Side-chain choices in a minibinder against a SpoU-type methyltransferase

The starting design was a 78-residue minibinder that laid two helices and their connecting loop against a bacterial tRNA/rRNA methyltransferase SpoU type domain-containing protein. Every structure and binding outcome here was computed, not measured.

Target sequence: MNGECMYFGIGIEHGKNIENIGILWRTAENFGADFIFTVGARYKKHITDIYDSFQRVPLYNYRDIDDLYAHLPFGCRLVGVENSDGASDIRGYTHLDRAVYLLGAEDHGLTKKAASLCHETVLIPCEKGCFNVSVAASIIMYDRLFKTPAK

Starting binder: QKLSREAVELFFIDMLIAFPDASPEALDDILEFIEKFENDGIDEESLIKYFEEFAKKYGLDPEEQAEALAKAFEESRN

Backbone model:
């Protein structure tokens, strides 16, 4: 395991726009993610058919949220990214040492089941709407990077 | 003319990659800008101006950052 106590993955539930996971895959290593993943993806094309040359961080495809939850890496907690009641504002959020960040679909956010399984939920403040999922993922990873300074 | 959403999103992601030591103030600035884009859109001239102002505020060399971003785009297409 890279960095005995620091480890994280980041991924998208029910992704519809394949460009979003491609963007995430492109940037994941630069932000220090240990893996990226999909949960029940709705993409019309195979991700590796389009982004094979960008394969720097492992990509895992989970059938559904139960599949992801059953295979969380050791010590990892599931952290949902969603503007919901009880979510912590990212600006004051302390990232867990071992975490799996889960973002919702472009058109409907996290499923109710996925949200119910999250151990914690963080929101990115936005007054007039939602951030695009790939931008939200990058903001989460960027925030984690400057709040967790150890290599 | 307004840039495509994808072009602006890729630019912001590349800007974040180029500036990994940003303070909480930089995060607030980035969030404010992205929210304006999500509501109002942006053309190429405005995006370049925003990046230049951001780079100046945080001590980045905008020419070096633009060159690095261009190389990353070229490599990412393969």
């Amino acid at each position: 395991m890279n960095g005995e106590c620091m480890y994280f993955g980041i991924g998208i539930e029910h992704g519809k726009n394949i460009e979003n996971i491609g963007i995430l895959w492109r940037t994941a290593e630069n932000f220090g993610a240990d893996f990226i993943f999909t949960v029940g993806a709705r993409y019309k094309k195979h991700i590796t058919d389009i982004y094979d040359s960008f394969q720097r961080v492992p990509l895992y495809n989970y059938r559904d949220i139960d599949d992801l939850y059953a295979h969380l890496p050791f010590g990892c907690r599931l952290v949902g990214v969603e503007n919901s009641d009880g979510a912590s504002d990212i600006r004051g959020y302390t990232h867990l040492d071992r975490a799996v960040y889960l973002l919702g679909a472009e058109d409907h956010g996290l499923t109710k089941k996925a949200a119910s399984l999250c151990h914690e939920t963080v929101l990115i403040p936005c007054e007039k709407g939602c951030f695009n999922v790939s931008v939200a993922a990058s903001i989460i990873m960027y925030d984690r990077l400057f709040k967790t300074p150890a290599k | 003319q307004k840039l495509s959403r994808e072009a602006v999103e890729l630019f912001f992601i590349d800007m974040l990659i180029a500036f990994p030591d940003a303070s909480p103030e930089a995060l607030d600035d980035i969030l404010e800008f992205i929210e304006k884009f999500e509501n109002d859109g942006i053309d190429e001239e405005s995006l370049i101006k925003y990046f230049e102002e951001f780079a100046k505020k945080y001590g980045l060399d905008p020419e070096e950052q633009a060159e690095a971003l261009a190389k990353a785009f070229e490599e990412s297409r393969n």

On binder helix 1, E9, I13, L16 and I17 covered target I23, T27, N30, F31, V135 and Y142, while D14 formed a salt bridge with target R26. The binder loop lay against target Y142 and F146. Helix 2 ran across target Y142, I139, V135 and F131, and its E35 hydrogen bonded to the target backbone at E127 and K128. Each candidate carried binder substitutions and was compared with the parent sequence, meaning the best design up to that point.

The P20K variant was predicted to be a stronger binder than the starting design. The helix 1 proline had only grazed target Y142, L145 and F146, whereas lysine lay against target F31 and L145 and hydrogen bonded to the backbone of N30. A long, flexible chain with a donor at its tip probably suited this spot. Binder F12 and L16 also gained nonpolar contacts, and P20K was kept.

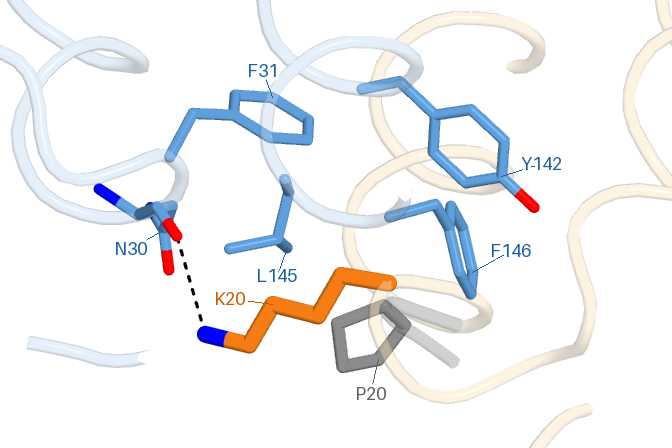
P20K near target N30, F31, Y142 and L145, with the old side chain gray, the new one orange and target residues blue. The close-ups each come from a single predicted structure, whose polar contacts are dashed; the text goes by what most predictions agree on, which may be fewer bonds.

When the binder took on F12H, I13K and S23K, the predicted result was a large loss of binding. Binder F12 had rested on target V135 and I139, and I13 on target S134 and V135, while loop residue S23 made little contact. The candidate could not be placed reliably. Added polarity against a largely nonpolar patch was a plausible cause, though no substitution was isolated.

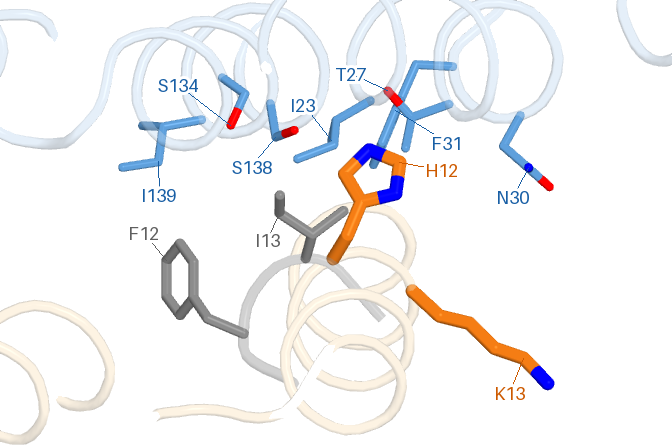
I13K and F12H, laid onto the parent's pose, near target T27, S134, S138 and I139.

Following L27R and I34A, the binder was expected to bind much more weakly, and no dependable pose emerged. On helix 2, L27 had contacted target Y142 and D143, and I34 had met target F131. Arginine might have paired with the aspartate, but burying its charge, shortening the isoleucine, or both may have cost too much.

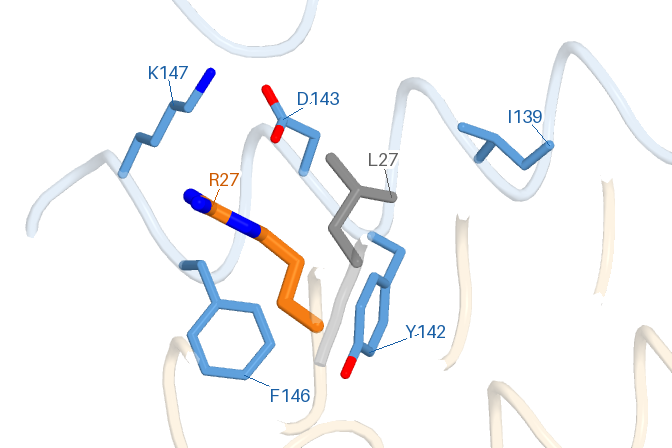
L27R beside target I139, Y142, D143 and F146.

With L10A in place, the modelled target was engaged about as well as by the parent sequence. The helix 1 leucine had touched target I23, and alanine held no consistent contact. Binder L27 and L31 picked up target R91, while L31 lost target F131. The leucine seemed dispensable, but the substitution was not carried forward.

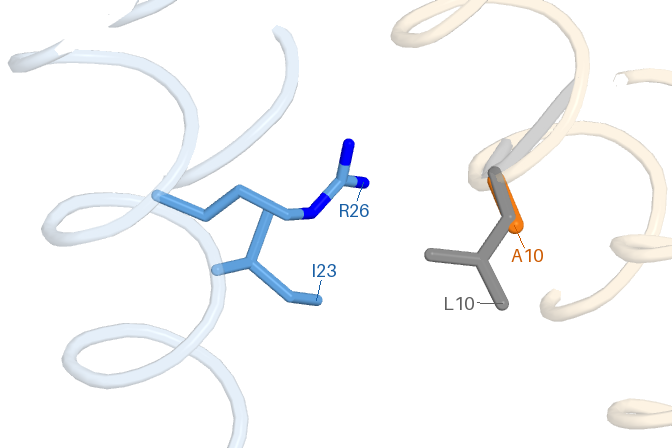
L10A near target I23 and R26.

With E9K, F19L and L27F, the predicted complex seemed far more loosely bound. Binder E9 had lain against target N132 and V135, the backbone of F19 had hydrogen bonded to target Y142, and L27 had met target Y142 and D143. Without a trustworthy new pose, the effects of reversing a charge and reshaping two nonpolar side chains could not be separated.

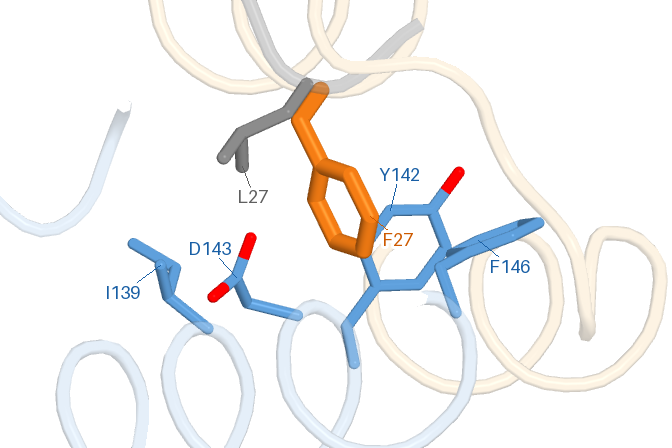
L27F, laid onto the parent's pose, near target I139, Y142, D143 and F146.

E25N made predicted binding stronger. The loop glutamate had no consistent partner, but asparagine settled against target F146, and the backbone of binder A26 gained a hydrogen bond to target Y142. Binder P24, L31 and E35 gave up contacts with target F146, F131 and C126, respectively. A shorter, neutral side chain may have let the loop sit more comfortably near the aromatic rings and acidic D143 of the target. E25N joined the parent sequence.

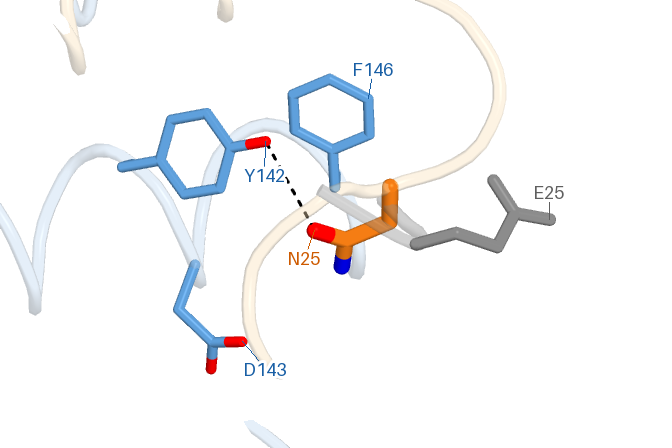
E25N near target Y142, D143 and F146, with the old binder laid onto the new pose.

The L16E variant was computed to be a much weaker binder than the parent sequence. The helix 1 leucine had nestled among target S138, I139 and Y142, and the glutamate candidate had no reliable placement. The likely difficulty was taking a carboxylate out of water with no positive partner among those residues.

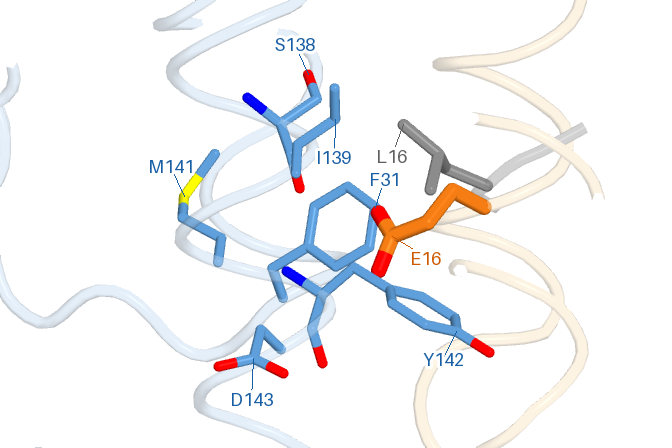
L16E, laid onto the parent's pose, among target F31, S138, I139 and Y142.

When the binder took on F19M, the result was essentially no change in predicted binding. Phenylalanine, late in helix 1, had leaned on target Y142, while methionine only brushed Y142 and F146. Binder L27 also lost target D143. The ring at position 19 apparently contributed little, and the parent sequence stayed as it was.

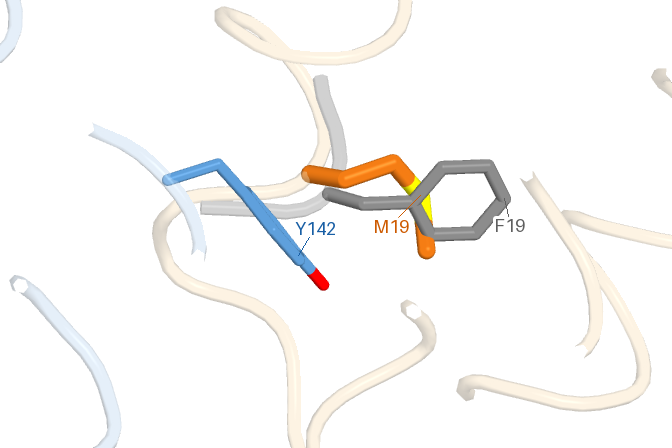
F19M beside target Y142.

Following A22S and I30L, the binder was predicted to bind more strongly. Loop position 22 made only glancing contact before and after, and helix 2 position 30 rested on target Y142 with either side chain. Farther along, binder E35 gained packing against target C126 and E127. Helix 2 may have shifted subtly, but the local contacts did not explain the gain. Both substitutions were kept.

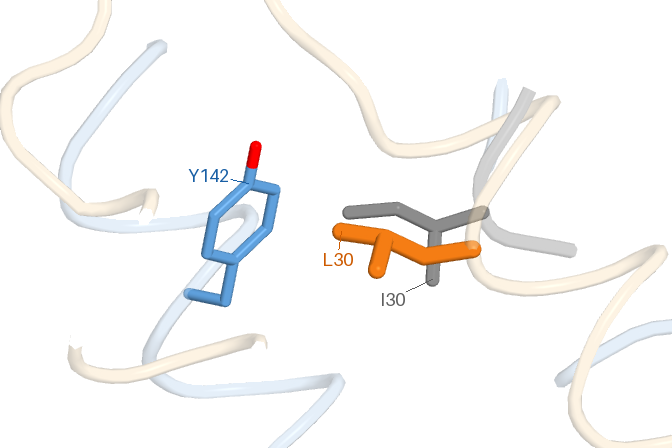
I30L against target Y142.

With E9T, I13Q and L27N in place, the target was engaged far worse in the prediction than by the parent sequence. Binder E9 and I13 had shared target V135, and L27 had sat against target Y142 and D143. No credible pose remained. Trading two aliphatic side chains for amides may have weakened the packing of both helices, although E9T could also have contributed.

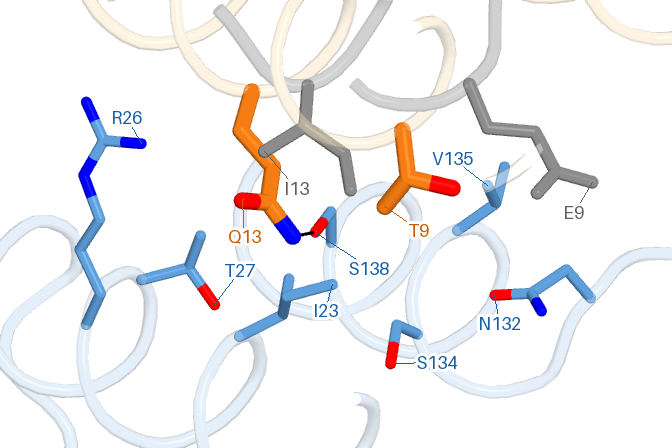
I13Q and E9T near target T27, N132, S134 and V135.

With I17A, the modelled complex seemed more loosely bound. The helix 1 isoleucine had pressed against target N30 and F31, which alanine scarcely reached. Binder K20 regained its hydrogen bond to the target N30 backbone, which had lapsed along the way, but this apparently did not repay the lost packing. Isoleucine stayed.

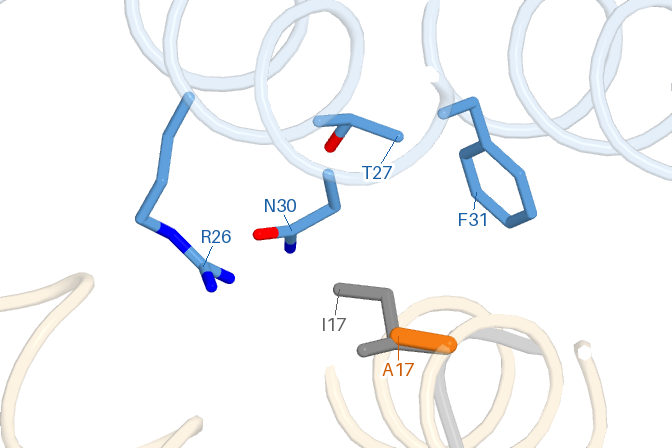
I17A near target T27, N30 and F31.

L31F made predicted binding weaker. The helix 2 leucine had contacted target P125 and I139, and phenylalanine reached target I124, F131 and I139. Meanwhile, binder E35 lost its contact with target C126 and its hydrogen bond to the E127 backbone. The larger ring may have found its own partners at the expense of the next helical turn, and it was not kept.

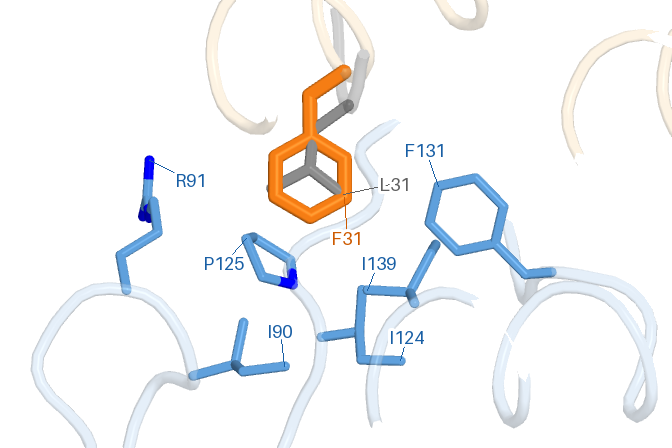
L31F among target I124, P125, F131 and I139.

The K20Y variant was predicted to be a far weaker binder than the parent sequence. Lysine had stretched along target F31 and L145, whereas the tyrosine candidate could not be positioned with confidence. Although those neighbours were hydrophobic, a broad, rigid ring may not have fitted where a slender lysine or compact proline had.

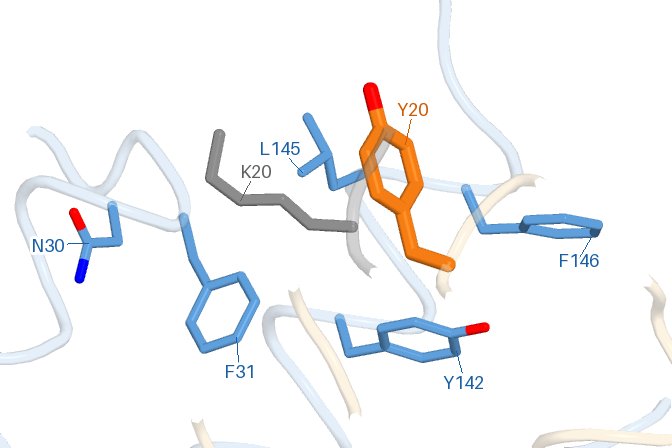
K20Y near target N30, F31, Y142 and L145.

When the binder took on E6K, L16Q and E35N, the result was an improvement in predicted binding. On helix 1, position 6 went from no regular contact to skimming target E19, N20, I23 and N132. Binder Q16 retained packing against target S138 and Y142, gave up I139 and added a hydrogen bond to S138. Unlike the glutamate tried earlier, glutamine was neutral, which probably explained why it was tolerated.

On helix 2, N35 removed a negative charge beside target E127, kept the hydrogen bond to that residue's backbone and added another to the backbone of target P125. Binder K20 again bonded to the target N30 backbone, while binder L27 lost target Y142. All three substitutions were carried forward, and none could be credited alone.

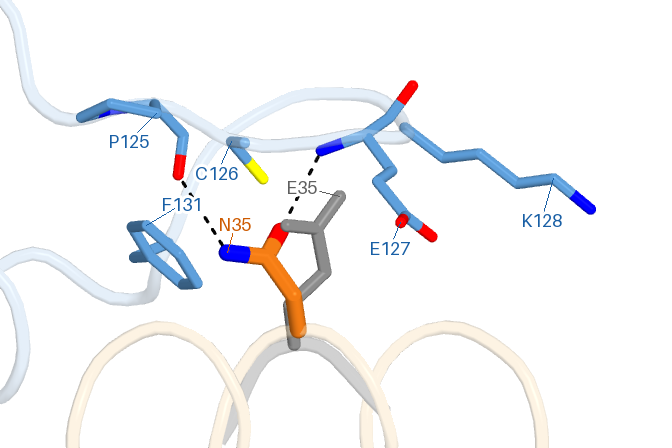
E35N beside target P125, E127, K128 and F131.

Following E38N, the binder was expected to bind about as strongly as before. Both side chains lay against target F131 from helix 2, suggesting that this contact did not depend on charge. The parent sequence retained glutamate.

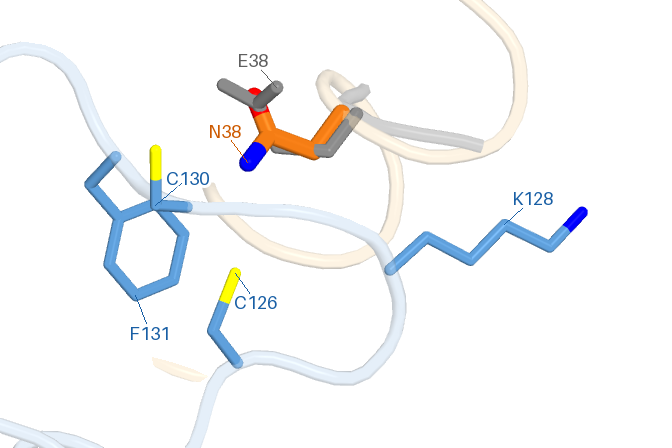
E38N near target K128 and F131.

With F12L and F19M in place, the modelled target was engaged far worse than by the parent sequence. Binder F12 had covered target V135 and I139, but leucine held neither. Position 19 went from no stable contact to brushing target Y142 and F146. Binder I13, Q16 and K20 each lost an interaction, although binder K6 gained a salt bridge with target E19 and binder I34 reached target I139. Since F19M alone had made little difference in an earlier parent, losing the ring at position 12 was the likelier cause. Neither substitution was kept.

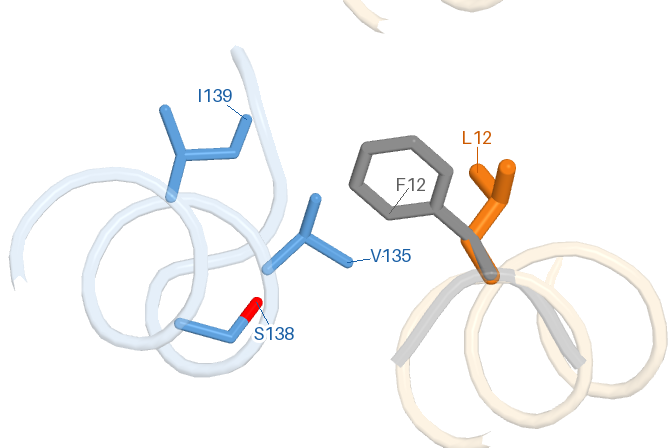
F12L near target V135, S138 and I139.

The best design overall carried E6K, L16Q, P20K, A22S, E25N, I30L and E35N. Its interface was confidently modelled, and it was predicted to bind far better than the starting design.

Final binder: QKLSRKAVELFFIDMQIAFKDSSPNALDDLLEFINKFENDGIDEESLIKYFEEFAKKYGLDPEEQAEALAKAFEESRN

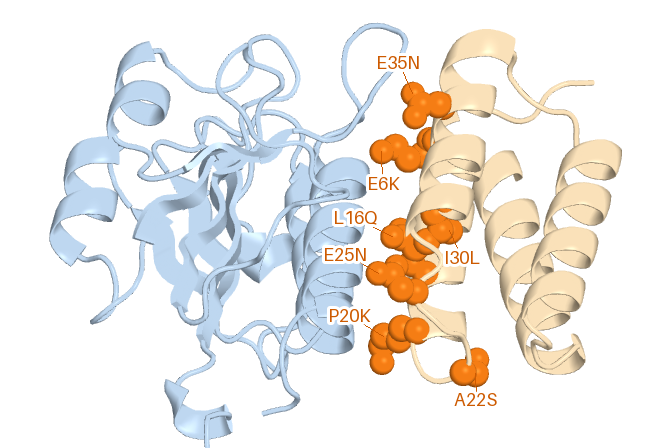
The whole final complex, with the target pale blue, the binder pale orange and side chains that differ from the start as orange spheres.

Taken together, the predictions favored a nonpolar centre with closely matched side-chain sizes. That meant an aromatic binder F12 over target V135 and I139, a full-sized aliphatic I17 against target N30 and F31, and leucine rather than phenylalanine at binder position 31. Binder I13 and L27 also looked best left aliphatic, though they were only changed in combinations. Binder L30 and I34 covered target Y142 and F131, and the salt bridge from binder D14 to target R26 remained but was never tested.

Around that centre, the predictions favored lysine at binder position 20, within reach of the target N30 backbone, and asparagine at 25 against target F146. Neutral amides at binder 16 and 35, facing target S138 and the loop from P125 to E127, were favored as part of a group with K6. Binder positions 10, 19 and 38 tolerated the single substitutions tried. The changes to avoid were a negative charge at binder 16, tyrosine at 20, alanine at 17, an aromatic ring at 31 and, more tentatively, smaller or more polar side chains elsewhere in the nonpolar centre.